Q: The target is nitroimidazole reductase NimA from Halorubraceae, of the pyridoxamine 5'-phosphate oxidase superfamily.

Target sequence: MADHYGLVGGEMDASAIDDALREIGLGVLSMSADGVPYGVPISFGYDGSDTLYFVFIDQSVDLRKESYAERSDLASFTAYDVNPDGSWRSVIVSGSLDRITIDEWDAAREALAGNAYRSNQFERYEIDENPNVWALDIDDRSGRAVGQR

Starting minibinder: SSEEEKRALFRSLAKYFGDKREEAKQAAEELLRETGNDPEASLAVLENLVASMRRAGHPRERIELPATILYVYRKMNEAGHSLRDMIDFLNES

Backbone model:
Amino acid sequence: MADHYGLVGGEMDASAIDDALREIGLGVLSMSADGVPYGVPISFGYDGSDTLYFVFIDQSVDLRKESYAERSDLASFTAYDVNPDGSWRSVIVSGSLDRITIDEWDAAREALAGNAYRSNQFERYEIDENPNVWALDIDDRSGRAVGQR
Amino acid sequence: SSEEEKRALFRSLAKYFGDKREEAKQAAEELLRETGNDPEASLAVLENLVASMRRAGHPRERIELPATILYVYRKMNEAGHSLRDMIDFLNES
Repeated sequence: MADHYGLVGGEMDASAIDDALREIGLGVLSMSADGVPYGVPISFGYDGSDTLYFVFIDQSVDLRKESYAERSDLASFTAYDVNPDGSWRSVIVSGSLDRITIDEWDAAREALAGNAYRSNQFERYEIDENPNVWALDIDDRSGRAVGQR
Repeated sequence: SSEEEKRALFRSLAKYFGDKREEAKQAAEELLRETGNDPEASLAVLENLVASMRRAGHPRERIELPATILYVYRKMNEAGHSLRDMIDFLNES
């Protein structure tokens, strides 16, 4: 048993991972294209099951998020929080990342409203005919935590 | 007033059809013939169509029209409006 257990944490069970995804509204979406990694801090919504949702708010001079998402077949997302008492938790999910079709917007909006950081920004967000809204279908999830009860 | 509210809702949703409005009308008319204006049947047919196209790996461009019809009709239906109402508005242009 390693004396640095508090540095690497213990494994989270499925219920703890689910709680973290519901409670943490911001993380890092990691993508890659042609072997080049790209990570971006981003708000997310969780549907409570197998899907994370993201809105790529237009950065008029930098469309890098959209470019990488279109070229990345698989993505990884990390949600974490850290408390002053030294407790922390970290969840990593991975899966396929695809742009939604508009019929999926109600589910995406509800998920974003439920837990996304600054969720009120999404309540009045109107999508267009080619929505810049992306879904990560979770294939794998894991988490580690220290002091989270 | 009720008709004005219905028209305003449709107008706000019609932008999603883009240049596919005529194709949407034809598809919605076919749906009406299949389901007899029944909301549950109409939603089920559209939901099953979109899901099956997605499962079969159809490109997004092919899914967008049925997905848009589903979305617009779902919003109309949630507001208490029928498939025939939606078709009538599609016909107005």

A: Every structure and outcome here is computed, and none comes from measurement.

Q: What does Ala67→Ser + Tyr71→Arg + Lys75→Gly do in the binder's helix 4?

A: The mutant scores far below the start. The original residues rest against target Asp103, lie on Ile102 and form a salt bridge with Asp106, respectively. No reliable binding mode emerges, so new contacts are unknown. Losing the aromatic cover on Ile102 may matter, as may putting flexible glycine in a helix.

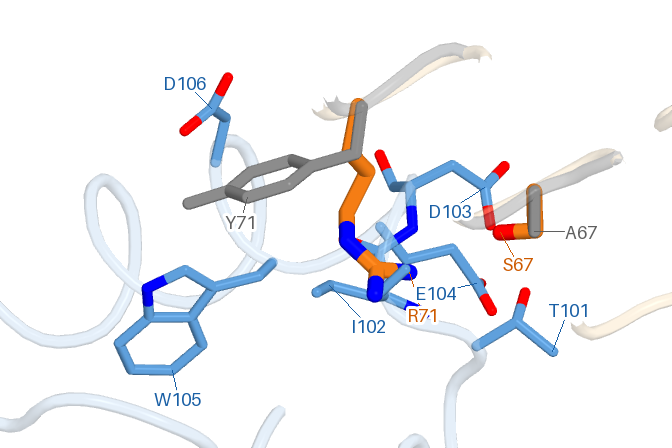
Tyr71→Arg and Ala67→Ser overlaid on the earlier pose near target Ile102 and Asp103, with old side chains gray, new ones orange and target residues blue. Throughout, dashed lines are the polar contacts of just the one model drawn; the text goes by what most predictions agree on, which may be fewer bonds.

Q: And Arg54→Ile + Tyr71→Gln + Arg74→Lys?

A: It is predicted to bind much more weakly than the start. Binder Arg54, in helix 3, hydrogen-bonds to target Thr101 and pairs with Asp103 and Glu104, which isoleucine cannot do. The other edits disturb the ring on target Ile102 and a bond to Asp103's backbone. The mutant's placement is uncertain, and no single edit can be blamed.

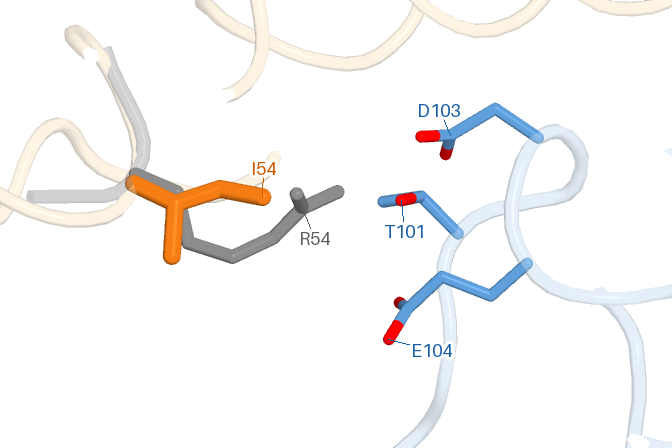
Arg54→Ile on the earlier pose, beside target Thr101, Asp103 and Glu104.

Q: How does Tyr16→Phe + Val50→His fare?

A: The predicted effect is strongly negative, with no dependable pose. Binder Tyr16, in helix 1, leans on target Ile102, while binder Val50, in helix 3, only grazes target Asp103. Phenylalanine keeps the ring, so the missing hydroxyl or the bulkier histidine could be responsible.

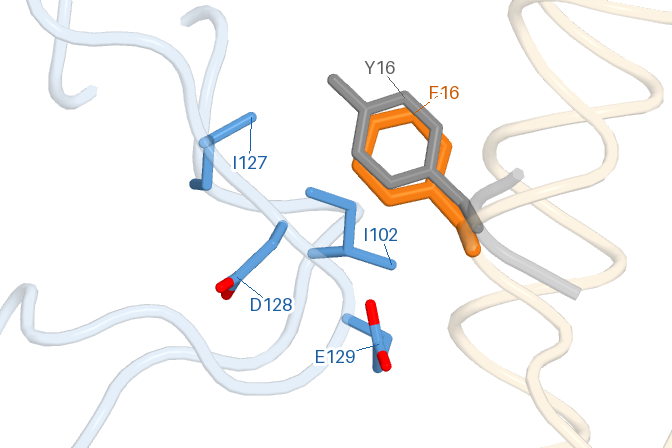
Tyr16→Phe among target Ile102, Ile127, Asp128 and Glu129.

Q: What about Arg60→Glu + Ala67→Ile + Tyr71→Asp, along helix 4?

A: By the score it is far inferior to the start. Binder Arg60 lies against target Arg99, despite their like charges, and bonds to the backbone of Ile100. Glutamate could relieve the repulsion but cannot donate that bond, and two new acids probably suit this acidic site poorly. The new contacts are unresolved.

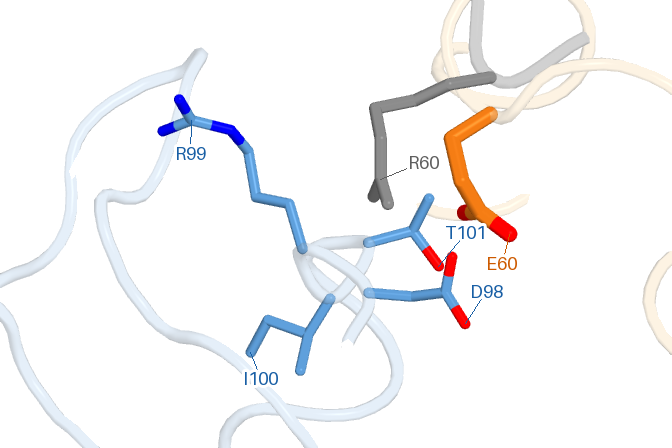
Arg60→Glu superimposed on the earlier pose near target Arg99 and Ile100.

Q: What comes of Tyr16→Val + Arg54→Ala?

A: The pair is predicted to be very harmful. Both side chains shrink, removing a ring from target Ile102 and the positive partner of Asp103 and Glu104. That may be why the model finds no convincing way to seat the binder.

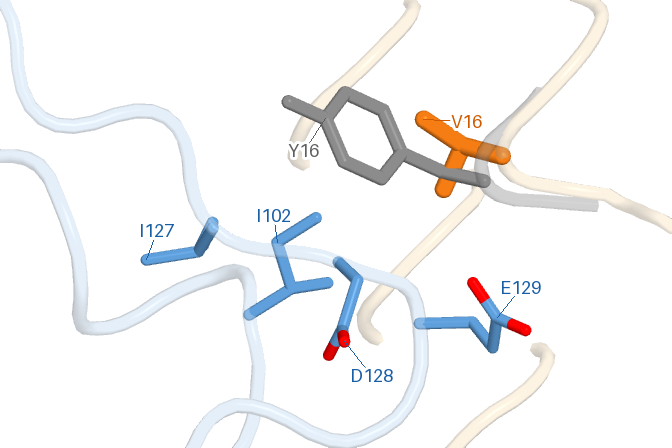
Tyr16→Val placed on the earlier pose by target Ile102 and Ile127.

Q: And Arg54→Lys + Glu64→Gln + Thr68→Arg?

A: This mutant is predicted to bind more tightly and becomes the running best, carrying all three edits forward. Binder Lys54 keeps the bond to target Thr101 and both salt bridges. In helix 4, Glu64 and Thr68 hardly reach the target, whereas Gln64 and Arg68 both hydrogen-bond to its Asn130, and the arginine also lies along its Ile102 and Glu129. Dropping an acid and adding a base plausibly suits this negative surface, though no edit's share is isolated.

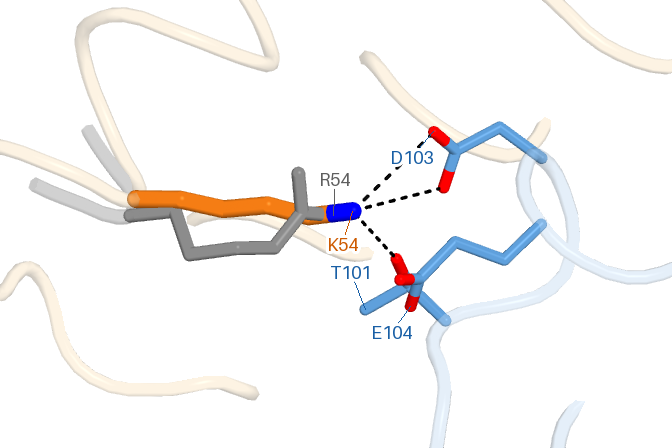
Arg54→Lys with target Thr101, Asp103 and Glu104.

Q: From there, what does Tyr16→Arg + Arg68→Met do?

A: It scores far below the running best. In that design, binder Tyr16 touches target Ile102, Ile127, Asp128 and Glu129 and bonds to Ile127's backbone. Arginine may fit there less well than a flat ring, and methionine gives up binder Arg68's charge and its bond to target Asn130. Where the mutant sits is unclear.

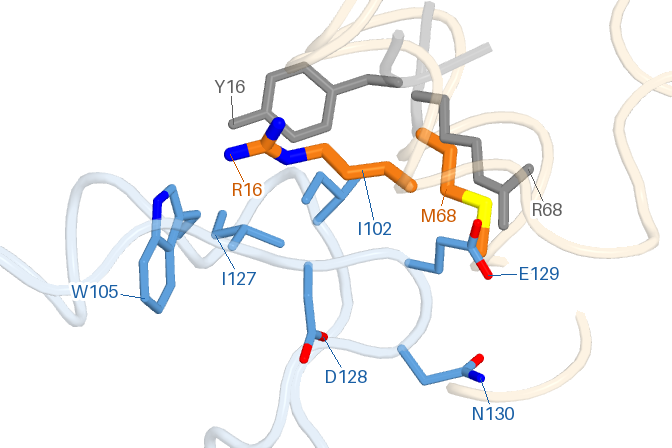
Tyr16→Arg and Arg68→Met near target Ile102 and Ile127 through Asn130.

Q: How about Leu70→Asn + Tyr71→Ile + Arg74→Gln?

A: Predicted binding is much weaker, with no settled pose. In the running best these helix 4 residues meet a target helix: the leucine against Asp103, the tyrosine against Ile102 and Trp105, and the arginine bonded to Asp103's backbone. The replacements probably lack the shape or reach to do the same.

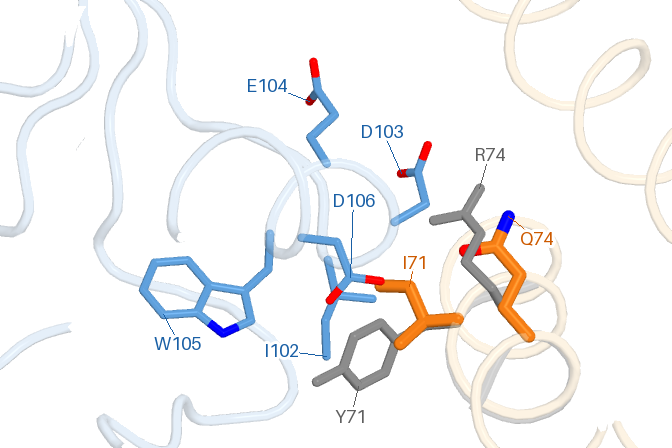
Tyr71→Ile and Arg74→Gln on the earlier pose, facing target Ile102 through Asp106.

Q: And Val50→Pro + Arg60→Tyr + Leu70→Asp?

A: The predicted effect is large and negative. Proline may disrupt the binder's helix 3, aspartate puts an acid where leucine meets target Asp103, and tyrosine may lose the bond to target Ile100's backbone. These are inferences, since the mutant cannot be placed reliably.

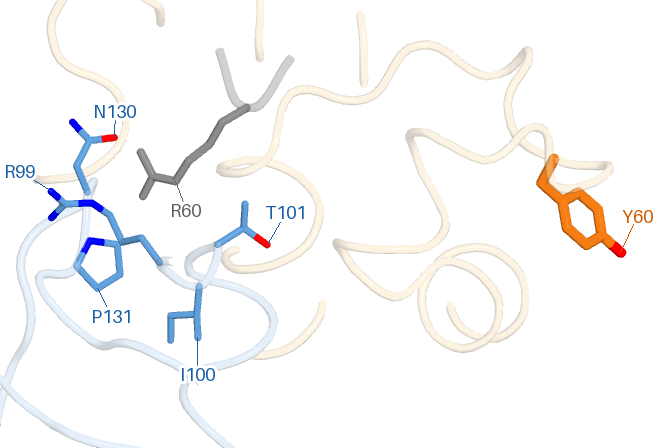
Arg60→Tyr overlaid on the earlier pose near target Arg99, Ile100 and Asn130.

Q: What happens with Arg60→His + Pro66→Met?

A: It scores above the running best, and both edits are kept. Binder His60 stays against target Arg99, adds contact with Thr101 and bonds to Asn130 instead of Ile100's backbone. Being mostly neutral, it probably eases the repulsion from Arg99. Binder Gln64 also gains contact with target Thr101 and a bond to Ile102's backbone. Neither residue at binder position 66 touches the target steadily, but replacing proline might stabilize helix 4, so either edit could contribute.

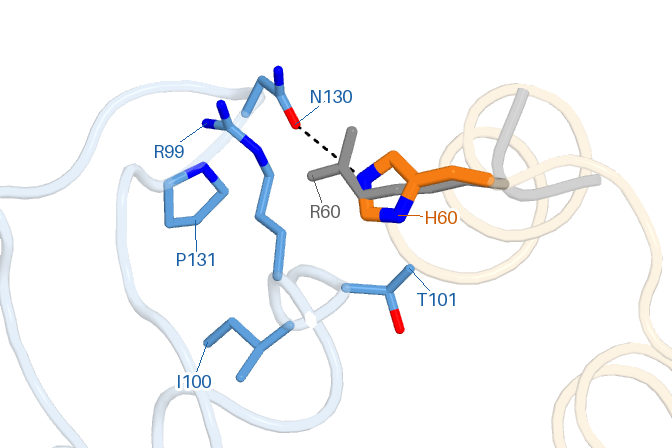
Arg60→His beside target Arg99, Thr101 and Asn130.

Q: What does His60→Met + Arg68→Tyr + Tyr71→Phe do to that design?

A: The result is inferior by the score, and the binder sits differently. Its Met60 meets target Ile127 instead of Arg99, Thr101 and Asn130. Its Tyr68 loses target Glu129 but bonds to Ile100's backbone and touches Thr101, Ile102, Trp105 and Pro131. Its Phe71 leaves target Ile102 for Arg99 and Pro131. The new packing apparently fails to repay the lost polar contacts.

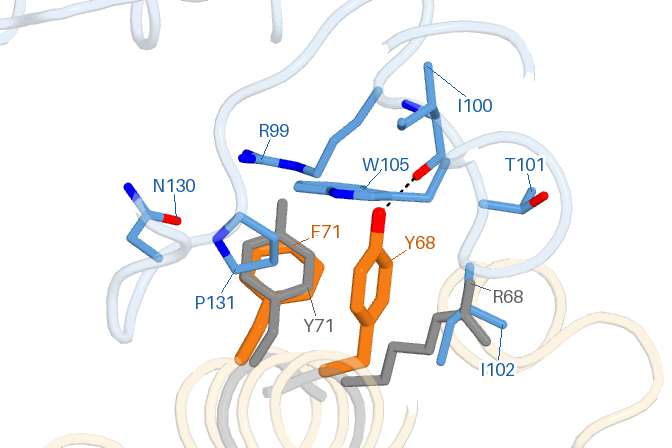
Arg68→Tyr and Tyr71→Phe, with the old binder overlaid on the new pose, near target Arg99, Ile102 and Pro131.

Q: And Tyr16→Lys + Lys75→Phe?

A: These edits are predicted to be very harmful, leaving the pose in doubt. The ring against target Ile102, Ile127 and Asp128 goes, as does binder Lys75's salt bridge with target Asp106. Any relief from removing a positive charge near target Arg109 seems insufficient.

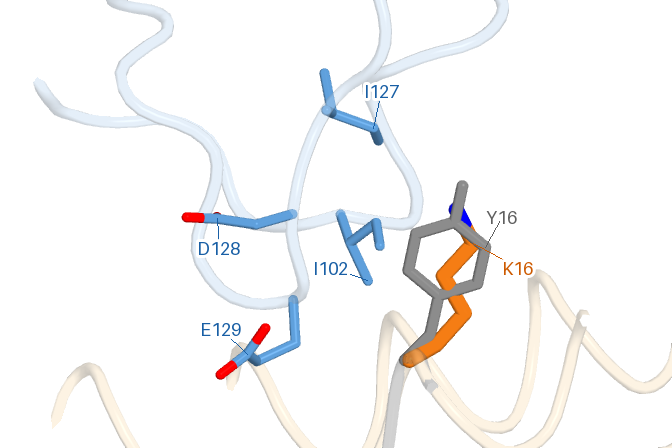
Tyr16→Lys on the earlier pose, among target Ile102, Ile127 and Asp128.

Q: How does Gly18→Thr + Lys54→Arg + Arg68→Lys compare?

A: It scores far below the running best, a drop the contacts do not readily explain. Binder Arg54 keeps lysine's partners, and binder Lys68 trades a backbone bond with target Glu129 for a salt bridge. Binder Tyr16 loses target Asp128, and binder His60 its bond to target Asn130. Thr18, in a binder loop, makes no lasting contact; perhaps that loop needs glycine's flexibility.

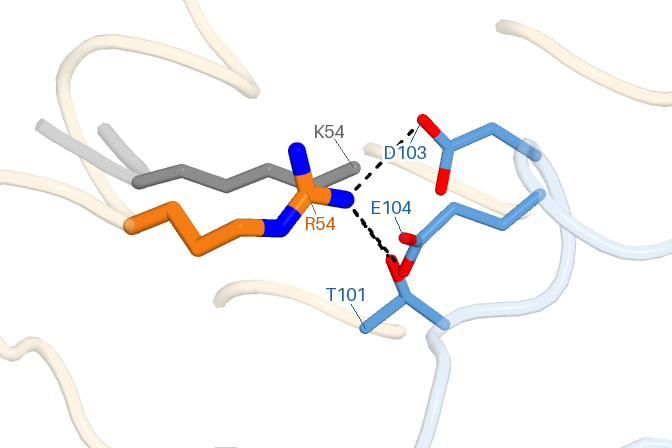
Lys54→Arg facing target Thr101, Asp103 and Glu104.

Q: What about Ile63→Val + Arg68→Glu + Tyr71→Phe?

A: Much weaker binding is predicted, with no trustworthy placement. Glutamate brings a negative charge to where binder Arg68 meets target Glu129, making repulsion a likely factor. The other edits trim side chains lying on target Thr101 and Ile102 and may add to the loss.

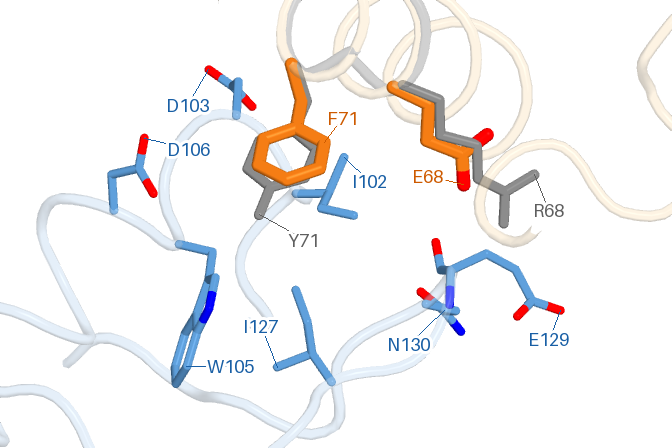
Tyr71→Phe and Arg68→Glu superimposed on the earlier pose near target Ile102 and Glu129.

Q: And Gln64→Phe + Tyr71→Ser + Lys75→Ala?

A: This mutant is far inferior by the score. Phenylalanine cannot make binder Gln64's hydrogen bonds to target Asn130 and Ile102's backbone, serine offers Ile102 little cover, and alanine cannot pair with target Asp106. No clear pose shows which matters most.

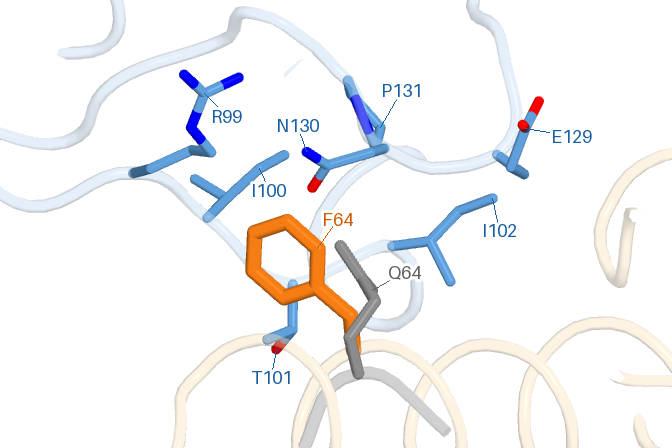
Gln64→Phe placed on the earlier pose by target Thr101, Ile102 and Asn130.

Q: What is the effect of Leu70→Ile + Tyr71→Glu?

A: It is predicted to be strongly negative, and the new contacts are uncertain. An acid replaces the ring on target Ile102, probably a poor match for a nonpolar side chain surrounded by acids. Isoleucine, branching closer to the backbone than leucine, may also fit worse against target Asp103.

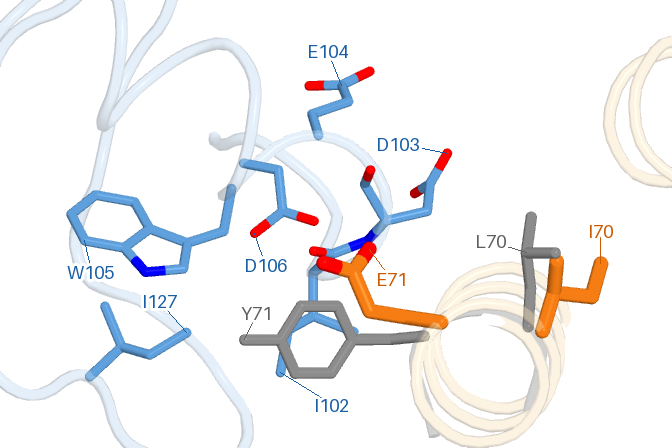
Tyr71→Glu and Leu70→Ile on the earlier pose, beside target Ile102, Asp103 and Asp106.

Q: How does Tyr16→Leu + Gly18→Asn + His60→Asn turn out?

A: It scores far below the running best. Binder Leu16 keeps target Ile102 and Asp128 but loses Ile127, and binder Asn18, like glycine, only brushes target Glu129. Binder Asn60 has no steady partner, suggesting that neutrality alone is not enough there. Losses elsewhere include binder Lys54's salt bridge to target Asp103 and binder Gln64's bond to target Asn130, although each picks up another contact.

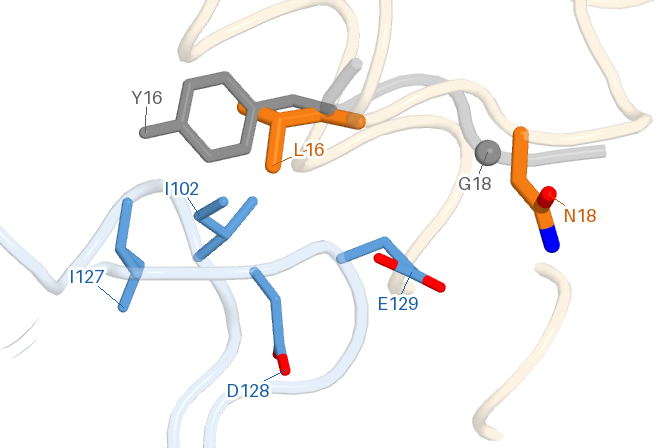
Tyr16→Leu and Gly18→Asn near target Ile102, Ile127, Asp128 and Glu129.

Q: And Lys54→Arg + Arg68→Tyr?

A: The mutant is predicted to bind far more weakly, in a different pose. Binder residue 54 leaves target Thr101, Asp103 and Glu104 for Tyr125 and Glu129. Binder residue 68 exchanges target Ile102 and Glu129 for Pro131 and a bond to Ile100's backbone. Both mutants with Tyr68 shift, while Arg54 holds its usual partners in other designs, so tyrosine is the likelier cause.

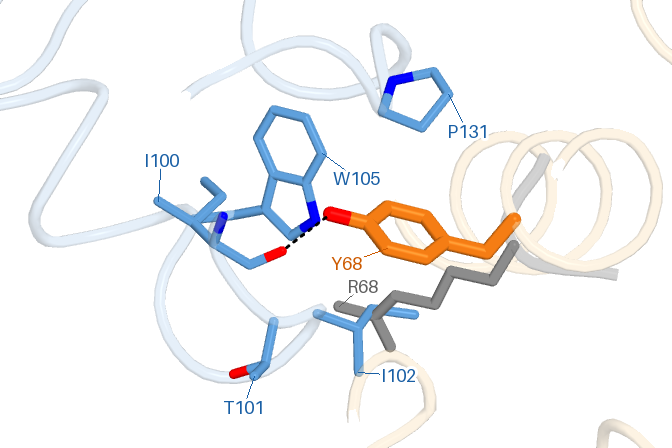
Arg68→Tyr, with the old binder overlaid on the new pose, near target Ile100 and Pro131.

Q: Which design is best overall?

A: The one with Arg54→Lys + Arg60→His + Glu64→Gln + Pro66→Met + Thr68→Arg. It scores far above the start, and its interface is predicted with confidence.

Its sequence: SSEEEKRALFRSLAKYFGDKREEAKQAAEELLRETGNDPEASLAVLENLVASMKRAGHPHERIQLMARILYVYRKMNEAGHSLRDMIDFLNES

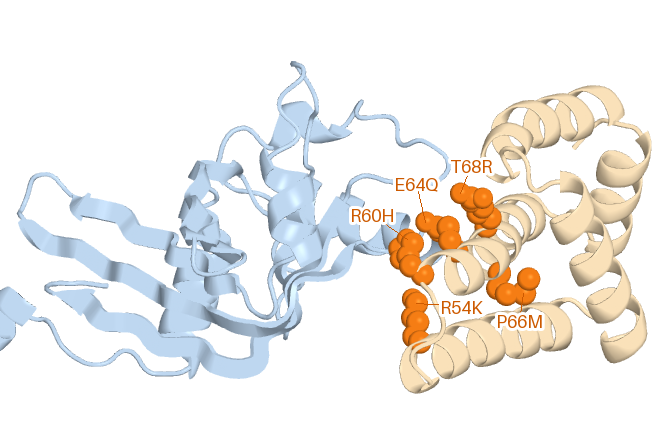
The whole final complex, with the target pale blue, the binder pale orange and side chains changed from the start as orange spheres.

Q: What does this target want from a binder?

A: The predictions favor aromatic cover for target Ile102, with positive or neutral hydrogen-bonding side chains for the acidic surface around it. Binder Tyr16 and Tyr71 supply the cover. Every mutant replacing either scores lower, though always alongside other edits.

For the polar contacts, they favor binder Lys54 at target Asp103 and Glu104, a mostly neutral His60 beside target Arg99, the amide of Gln64 between target Asn130 and Ile102's backbone, and a long, positive Arg68 reaching target Glu129. The binder's Ile63, Ala67 and Leu70 add close packing, its Arg74 bonds to target Asp103's backbone, and its Lys15 and Lys75 pair with target Glu126 and Asp106, respectively.

Judging from combined edits, the predictions disfavor acids at binder positions 60, 68, 70 and 71, tyrosine at 68, replacing Gly18, and introducing proline or glycine into the contacting helices.